# Fitting an antibody Fv to an ArsR family regulator

How can a binder hold a surface where leucines lie among serines, glutamines and arginines? It has to cover the greasy side chains while replacing the hydrogen bonds that their polar neighbours make with water. This is the problem posed by a site of helices and loops on a bacterial ArsR family transcriptional regulator. All structures and binding effects described here are computed, and none is measured.

Target sequence: MKQRKNGPADWEKAEKAAQILKTIAHPLRLQVVDLLEKKDMTVGEIQNALGVSQSLTSQQLSLMKSRGVLKSHRVGKLMYYSVDMPEVLHVLACIRKC

Starting Fv: VH: EVKLQESGGGLVQPGGSMKLSCVASGFTFSEYFMSWVRQSPEKGLEWVAEIRDKAHNYATHYAESVKGKFIISRDDSKSRLYLQMNSLRAEDTGIYYCVLIDYIDFGPNYWGQGTSVTVSS VL: DIQLTQSPAFMAASPGEKVTITCSVSSSVNPLVLHWYQQKSETSPKPWIYGTSKLTSGVPVRFSGSGSGTSYSLTISSMEAEDAATYYCQQEKGNLLTFGGGTKLEIK

Backbone model:
Amino acid sequence: MKQRKNGPADWEKAEKAAQILKTIAHPLRLQVVDLLEKKDMTVGEIQNALGVSQSLTSQQLSLMKSRGVLKSHRVGKLMYYSVDMPEVLHVLACIRKC
Amino acid sequence: EVKLQESGGGLVQPGGSMKLSCVASGFTFSEYFMSWVRQSPEKGLEWVAEIRDKAHNYATHYAESVKGKFIISRDDSKSRLYLQMNSLRAEDTGIYYCVLIDYIDFGPNYWGQGTSVTVSS
Amino acid sequence: DIQLTQSPAFMAASPGEKVTITCSVSSSVNPLVLHWYQQKSETSPKPWIYGTSKLTSGVPVRFSGSGSGTSYSLTISSMEAEDAATYYCQQEKGNLLTFGGGTKLEIK
Repeated sequence: MKQRKNGPADWEKAEKAAQILKTIAHPLRLQVVDLLEKKDMTVGEIQNALGVSQSLTSQQLSLMKSRGVLKSHRVGKLMYYSVDMPEVLHVLACIRKC
Repeated sequence: EVKLQESGGGLVQPGGSMKLSCVASGFTFSEYFMSWVRQSPEKGLEWVAEIRDKAHNYATHYAESVKGKFIISRDDSKSRLYLQMNSLRAEDTGIYYCVLIDYIDFGPNYWGQGTSVTVSS
Repeated sequence: DIQLTQSPAFMAASPGEKVTITCSVSSSVNPLVLHWYQQKSETSPKPWIYGTSKLTSGVPVRFSGSGSGTSYSLTISSMEAEDAATYYCQQEKGNLLTFGGGTKLEIK
């Protein structure tokens, strides 16, 4: 059984956690994670649910994917997005209990 | 500080062509979508075109009123946005603005000073 | 396409008066994508209020913005001469940017 480490490895985990929090620290990005927790969605479905432009939606999804929060996969002609980082779902669950 | 500066406007005859340029600074130009917006007394403020970044294959979108006549393009190495305007008509007269819409950080949208285009017969 | 209707189209106010300018949107938009611009004669539109209620840097605190869904407003708590300008709302829902027709605000 590994005990909790103190030192450089713990700092690296703290830095990663800070980057995750920084990436999702916006109401729109939290709404994206909330939508995608329920099912995988296309850009158009996310855009319609958020009530914003396609350009805004596409750029946000690209950003969140490049930071490892989201992933995408193609089904036929459509690109679907999903949550790639389970830590983000844990944060969302905690927020709901407040 | 975000700065956008347009140039290339002027007087042009109907049917003529003109190329507008916009120099950008104070942000990482290559990471942002860029737009042109025009203003005239008759139609007010009117979106013209958008070009996306490299990650979105520089995809372009146009207002129906200019589709097939105008070509938006960009040069990320020079932080420049362009608008090639062809087959110009009197209704294309107006002030043309280079616009940054902040889709990344959800900040304010930034506008250049504008360049005047007059299409006069 | 989403239409924005500003009211009134023209307004005059005395120094110290409260001013309210409205923007009606033909279908509901996210408040994040509803913006206001100030434009003075011979100048470009300046970002003034973004995301419905956030003041751009340098905008006096007498300005405020509010709204949701289809109804948005810009308010000046106490009119000053320098506030005379044309104010535009703008939205970013769908695949088009659209603008209101403007409200011209003058000082009495």

Binder residues carry the label VH or VL, and unlabelled residues belong to the target. Numbering is sequential along each chain. At the start, VH meets the target's S55–Q60 stretch and H26, L28 and R29, while VL lies mainly along L50–Q54. Each variant is made from the running best and compared with it, beginning with this Fv.

## Variant 1

Q: VH F106 rests against H26, L28, L56 and Q60, and VL G94 shares a backbone hydrogen bond with Q54. What does VH F106→L + VL G94→A do?

A: Predicted affinity is about the same, so neither mutation is kept. Leucine holds all those contacts except Q60, and alanine loses the Q54 bond. New hydrogen bonds, from VH R52 to Q54 and from the VH D105 backbone to H26, may offset the losses.

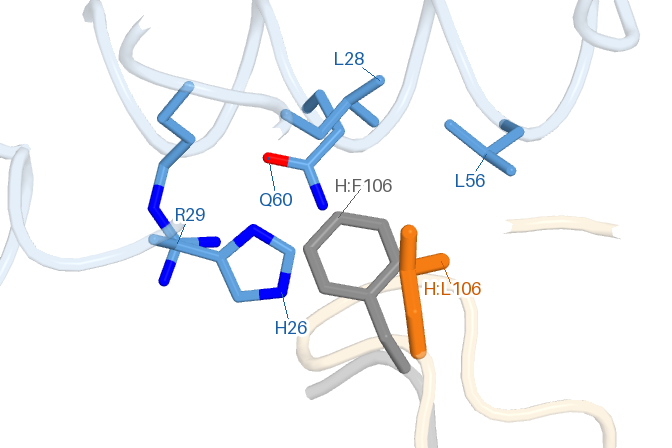
VH F106→L beside H26, L28, L56 and Q60, with the old side chain gray, the new one orange and target residues blue. In every panel, a dashed line is a polar contact in that particular model; only those that persist from model to model count as bonds in the text.

## Variant 2

Q: VH A55 grazes S62, while VH Y103 lies against S55, L56 and Q59 and bonds to Q60 through its backbone. How does VH A55→S + VH Y103→S fare?

A: Computed binding goes down sharply. No reliable bound structure emerges. Losing the ring's broad contact is a plausible cause, though the mutations cannot be separated.

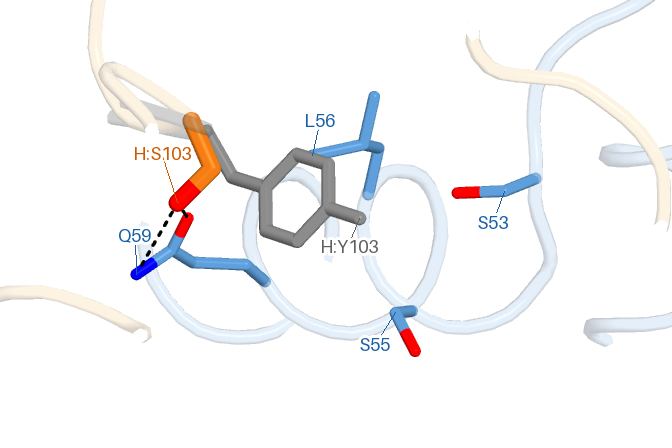
VH Y103→S beside target S55, L56 and Q59.

## Variant 3

Q: VH H56 touches S58 and hydrogen-bonds to its backbone, and VH Y103 covers S55, L56 and Q59. What follows from VH H56→Y + VH Y103→F?

A: The modelled interaction gets much weaker. The Fv cannot be placed with confidence, leaving open whether the bulkier ring at VH 56 or the missing hydroxyl at VH 103 is responsible.

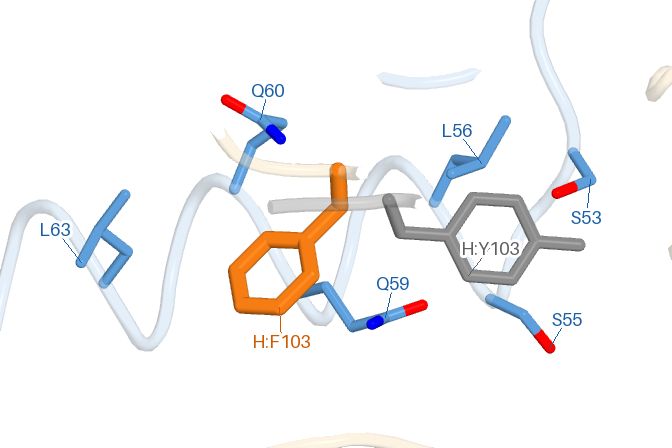
VH Y103→F beside target S55, L56, Q59 and Q60.

## Variant 4

Q: VH F106 contacts H26, L28, L56 and Q60, and VL K93 leans on G51. What comes of VH F106→L + VL K93→R?

A: Predicted affinity increases, and this becomes the running best. Arginine hydrogen-bonds to N48 and covers G51 and V52. Leucine gives up only Q60, while VH D105 gains a salt bridge with R29 and a backbone bond to H26. Since the leucine also appears in variant 1, arginine's reach may make the difference, but so may retaining VL G94.

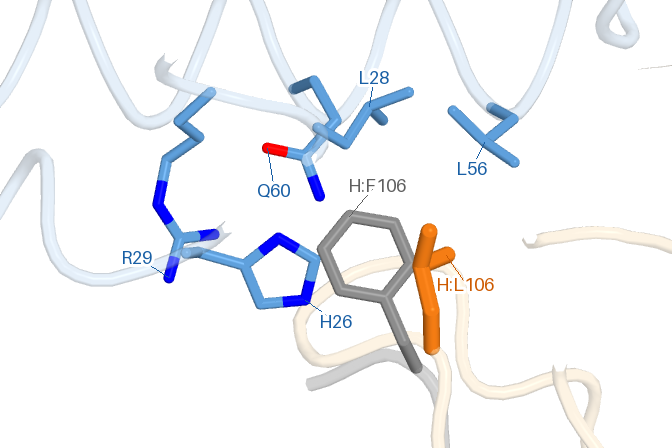
VH F106→L among target H26, L28, R29 and L56.

## Variant 5

Q: VH Y32 brushes Q59, VH E50 hydrogen-bonds to S55, and the VL G94 backbone bonds to Q47, V52 and Q54. What is the effect of VH Y32→F + VH E50→L + VL G94→D?

A: The set is predicted to diminish binding greatly. No dependable pose is found. Leucine cannot accept the serine's hydrogen bond, and aspartate may disturb the close backbone approach that glycine allows.

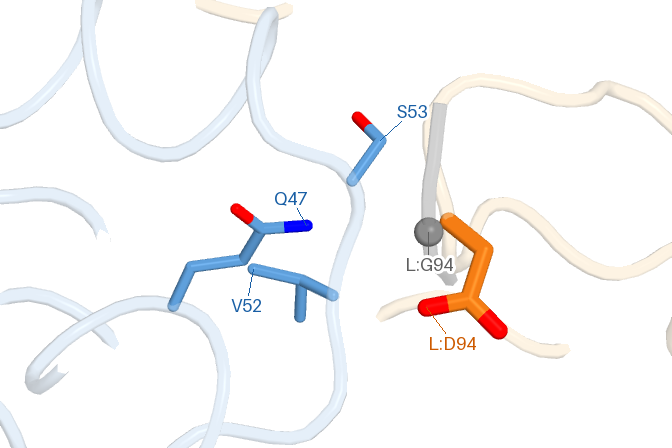
VL G94→D near target Q47, V52 and S53.

## Variant 6

Q: VH F33 and VH Y103 both cover S55 and Q59, the latter also L56, and VH D105 pairs with R29. How does VH F33→N + VH Y103→V + VH D105→Q compare?

A: Predicted affinity is far lower. Asparagine only skims S55, valine no longer reaches it, and glutamine loses the salt bridge. New hydrogen bonds to Q59 from VH D53 and VH H56 apparently cannot replace two rings and a charge.

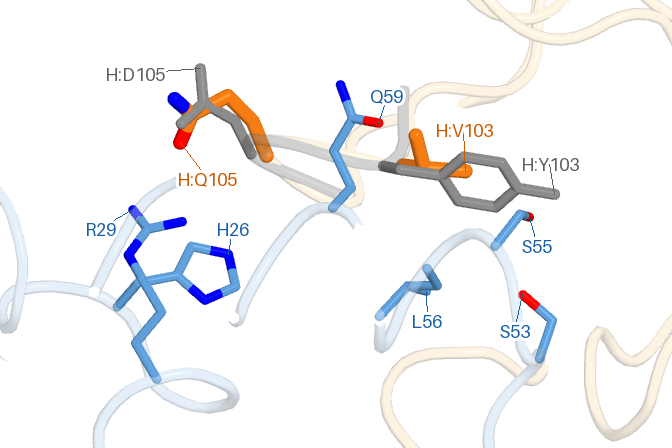
VH Y103→V + VH D105→Q with target H26, R29, S55 and Q59.

## Variant 7

Q: VH E50 hydrogen-bonds to S55, and VL V29 has only a glancing contact with G51. What happens with VH E50→D + VL V29→Y?

A: Computed binding goes down steeply. Aspartate keeps the charge but seems too short to keep the S55 bond. Tyrosine adds no firm contact, and neighbouring VL N30 loses its backbone bond to G51, so either mutation could be costly.

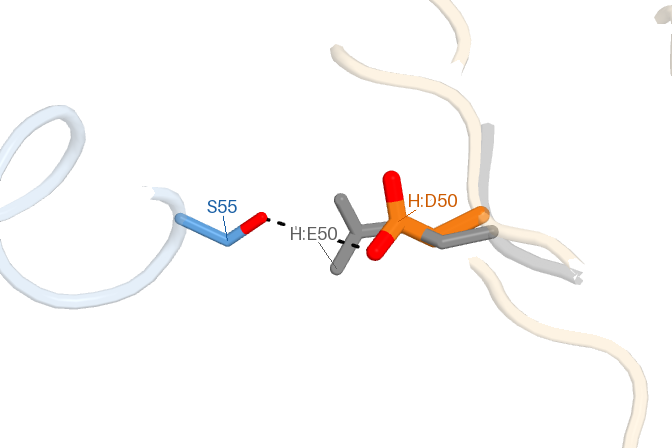
VH E50→D beside target S55.

## Variant 8

Q: VH I104 touches Q59 and makes backbone bonds to R29 and Q60, while VH D105 engages H26 and R29. What does VH I104→H + VH D105→G bring?

A: A much weaker modelled interaction results. Histidine's backbone bonds to H26, but the pair's links to R29, Q59 and Q60 vanish. Glycine's flexibility may let the loop slip.

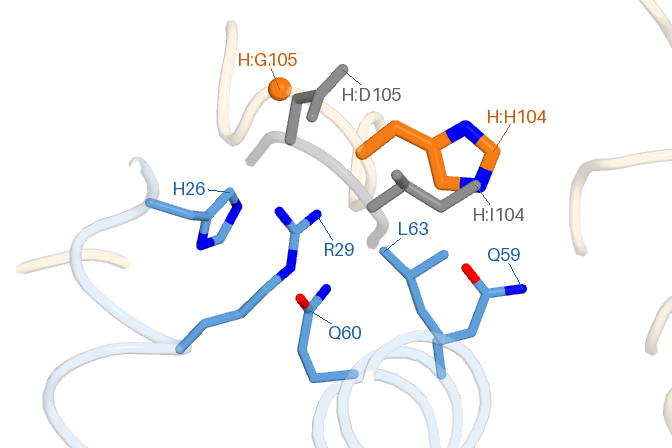
VH I104→H + VH D105→G with target H26, R29, Q59 and Q60.

## Variant 9

Q: VH Y103 spans S55, L56 and Q59, and VH D105 bonds to H26 and R29. Where does VH Y103→V + VH D105→H lead?

A: Predicted affinity decreases greatly. Valine makes backbone bonds to R29 and Q60 but rests only on Q59, and histidine scarcely meets H26 or R29. As in variant 6, reduced packing and a lost salt bridge are likely causes.

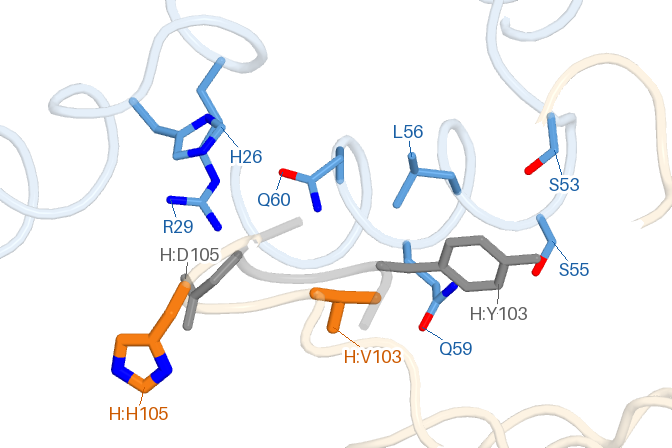
VH Y103→V + VH D105→H with target H26, R29, L56 and Q59.

## Variant 10

Q: VH E50 bonds to S55, while VL N30 bonds to Q31 and the backbones of L50 and G51. How does VH E50→R + VL N30→E turn out?

A: This pair is predicted to diminish binding severely. The bound arrangement is uncertain. Both mutations may spoil hydrogen bonds, since arginine replaces an acceptor with a donor and glutamate lacks asparagine's side-chain donor.

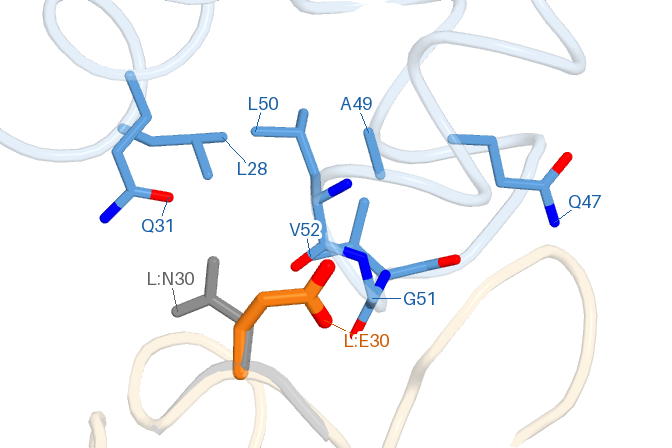
VL N30→E, overlaid on the earlier design's pose, near target Q31, L50 and G51.

## Variant 11

Q: VH Y32 grazes Q59, VH R52 bonds to S55, and VH L106 sits against H26, L28 and L56. What results from VH Y32→S + VH R52→E + VH L106→F?

A: Computed binding goes down. Phenylalanine regains Q60, but serine has no stable contact and glutamate loses the S55 bond. That loss, with broken backbone bonds to H26, Q59 and Q60, probably outweighs the added packing.

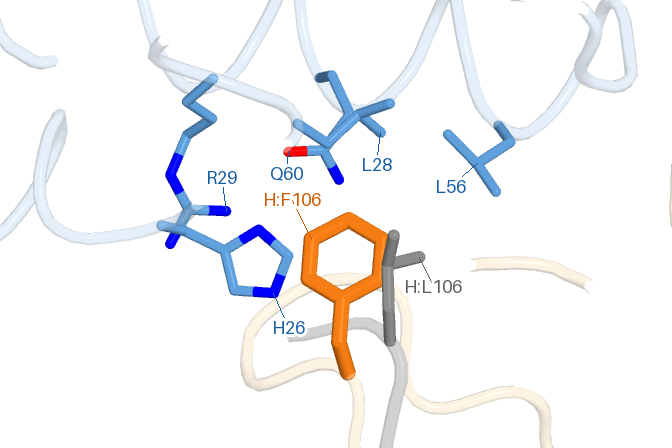
VH L106→F among target H26, L28, L56 and Q60.

## Variant 12

Q: VL N30 bonds to Q31, L50 and G51, VL V33 touches V52, and VL E92 pairs backbones with S53. What about VL N30→F + VL V33→W + VL E92→N?

A: The modelled interaction gets far weaker. There is no trustworthy pose to inspect, but two large rings may crowd the target loop, and phenylalanine cannot make asparagine's side-chain bonds.

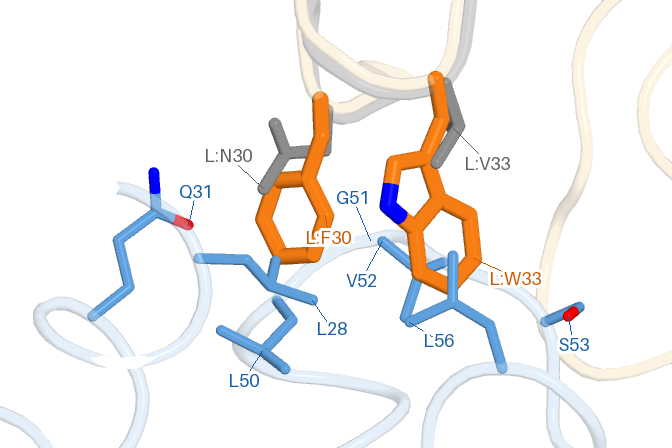
VL N30→F + VL V33→W, overlaid on the earlier design's pose, near target Q31, G51 and V52.

## Variant 13

Q: VH Y103 covers S55, L56 and Q59, and VL R93 bonds to N48 while lying along G51 and V52. How does VH Y103→L + VL R93→Q perform?

A: Predicted affinity is much lower. Leucine touches the same residues as tyrosine, and glutamine keeps G51 and V52 but loses N48. Backbone bonds to Q47 and Q59 also disappear elsewhere. These losses may matter, or leucine may fit less snugly than a flat ring.

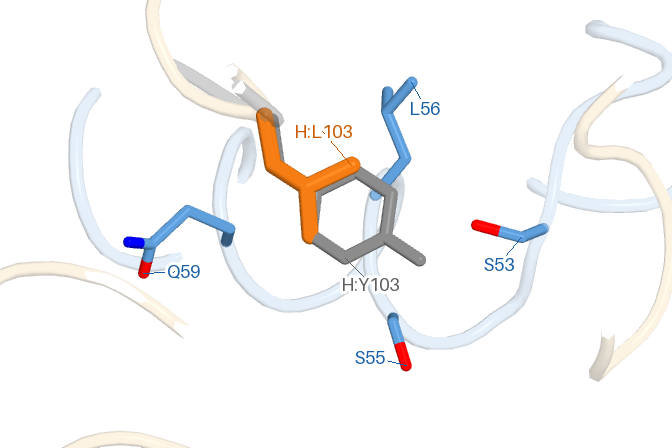
VH Y103→L beside target S55, L56 and Q59.

## Variant 14

Q: VH R52 touches and bonds to S55, VH D53 brushes Q59, and VL E92 pairs backbones with S53. What does VH R52→Q + VH D53→N + VL E92→D do?

A: The trio is predicted to boost binding and joins the running best. Glutamine keeps the S55 bond, asparagine stays peripheral, and aspartate adds a side-chain hydrogen bond to S53. VH H56 also settles against S58 and Q59, though VL G94 releases Q47 and V52. The shorter acid may suit the nearby serine, but no mutation is tested alone.

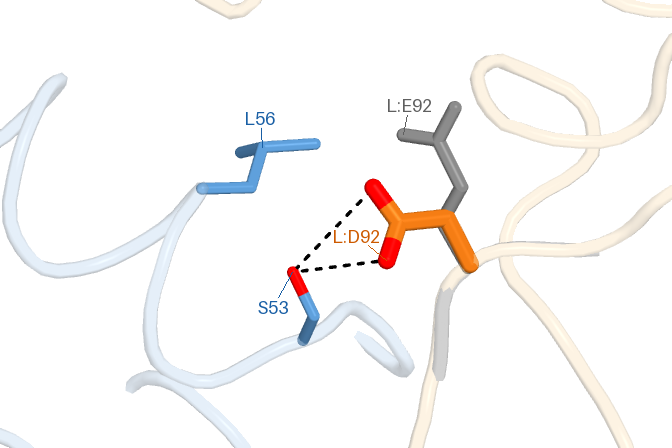
VL E92→D beside target S53 and L56.

## Variant 15

Q: VH D105 bonds to H26 and pairs with R29, and VH L106 meets H26, L28 and L56. What follows from VH D105→I + VH L106→I?

A: Predicted affinity decreases. The backbone bond to H26 and the packing partners remain, but isoleucine cannot form a salt bridge. The missing charge is the likeliest cause, although altered branching may contribute.

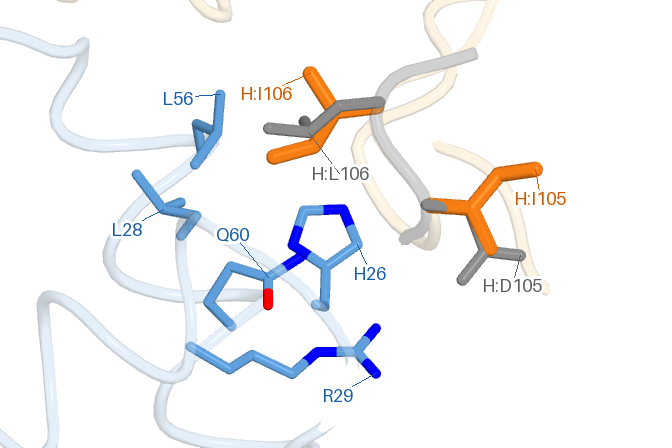
VH D105→I + VH L106→I with target H26, L28, R29 and L56.

## Variant 16

Q: VL N30 bonds to Q31, L50 and G51, VL R93 bonds to N48, and both touch V52. How does VL N30→I + VL R93→T fare?

A: Computed binding goes down by a wide margin. Isoleucine merely skims G51 and V52, and threonine hardly reaches S53. Losing both sets of hydrogen bonds probably loosens the hold of VL on this loop.

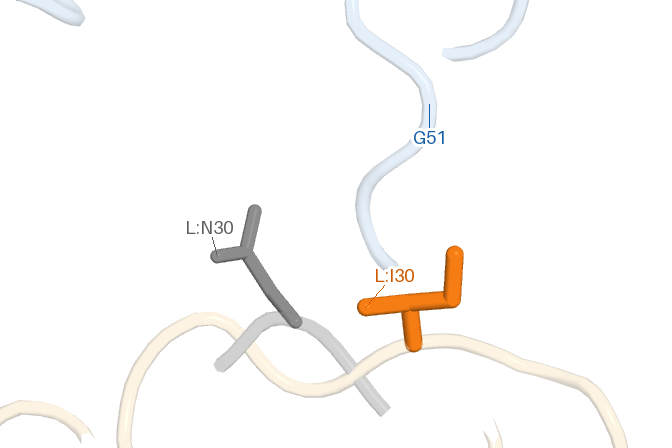
VL N30→I near target G51, with the old binder overlaid on the new pose.

## Variant 17

Q: VH L106 lies against H26, L28 and L56, and VL V33 against V52. What comes of VH L106→Y + VL V33→I?

A: The modelled interaction gets a great deal weaker. Isoleucine still touches V52, but tyrosine loses L28, and the salt bridge from VH D105 to R29 breaks. Phenylalanine appears tolerated at VH 106, so the hydroxyl or the extra bulk at VL 33 is more suspect than the ring.

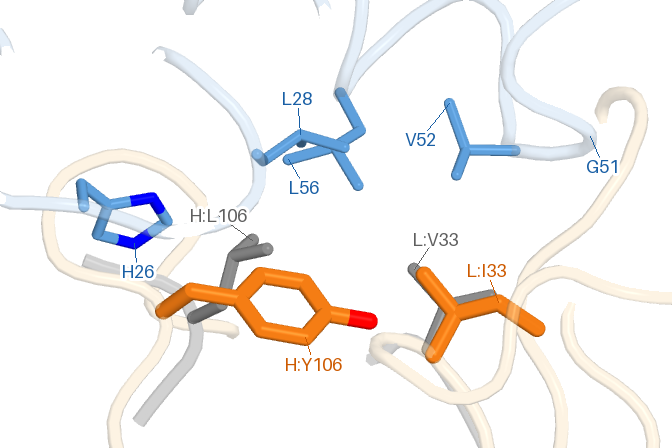
VH L106→Y + VL V33→I with target H26, L28, V52 and L56.

## Variant 18

Q: The VH I104 backbone bonds to R29 and Q60, while VL L97 has no lasting target contact. What is the effect of VH I104→K + VL L97→P?

A: Predicted affinity is higher, and both mutations are kept. Lysine retains the R29 bond, loses Q60 and sits near the like-charged R67, while proline stays off the target. Bonds to S58 and Q59 are lost elsewhere. The contacts do not explain this gain.

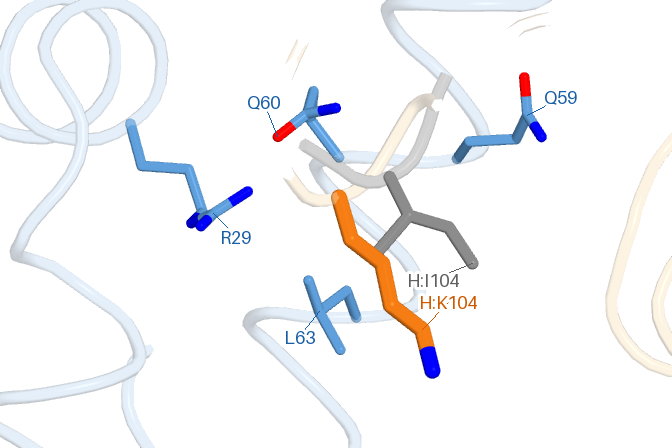
VH I104→K near target R29, Q59, Q60 and L63.

## What the predictions favor

The best design overall is variant 18, with a confidently modelled interface and predicted affinity far above that of the starting Fv. It carries VH R52→Q + VH D53→N + VH I104→K + VH F106→L + VL E92→D + VL K93→R + VL L97→P.

Final Fv: VH: EVKLQESGGGLVQPGGSMKLSCVASGFTFSEYFMSWVRQSPEKGLEWVAEIQNKAHNYATHYAESVKGKFIISRDDSKSRLYLQMNSLRAEDTGIYYCVLIDYKDLGPNYWGQGTSVTVSS VL: DIQLTQSPAFMAASPGEKVTITCSVSSSVNPLVLHWYQQKSETSPKPWIYGTSKLTSGVPVRFSGSGSGTSYSLTISSMEAEDAATYYCQQDRGNLPTFGGGTKLEIK

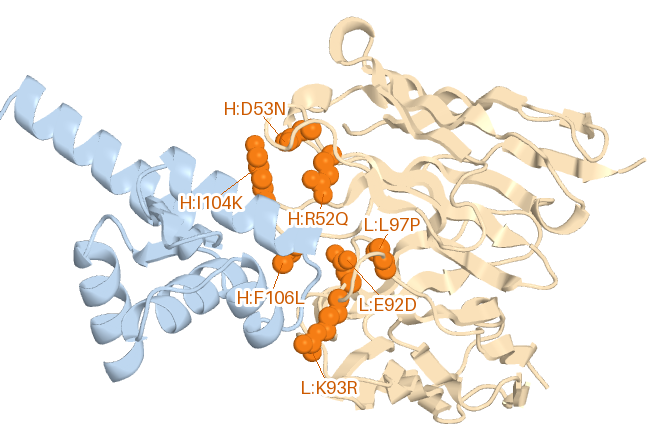
The final complex, with the target pale blue, the binder pale orange and side chains that differ from the start as orange spheres.

Because mutations always come in groups, preferences at single positions are inferences. Along the target's N48–S53 stretch, the predictions favor polar side chains of suitable reach: asparagine at VL 30, aspartate at VL 92 and arginine at VL 93. A compact valine at VL 33 and glycine at VL 94 accompany them.

Around S55 and Q59, they favor aromatic cover from VH F33 and VH Y103, with VH E50 and VH Q52 hydrogen-bonding to the serine. The patch of H26, L28 and L56 suits a nonpolar residue at VH 106, leucine in the best design. Nearby, the backbones of VH 103–105 bond to Q60, R29 and H26. Aspartate is favored at VH 105, although its salt bridge with R29 is not evident in the final model.

Predicted binding suffers in variants that replace VH Y103, VH E50, VH D105 or VL N30, even when the substitute is chemically similar. The predictions also argue against shortening VL R93, placing large rings beside V52 and putting tyrosine at VH 106.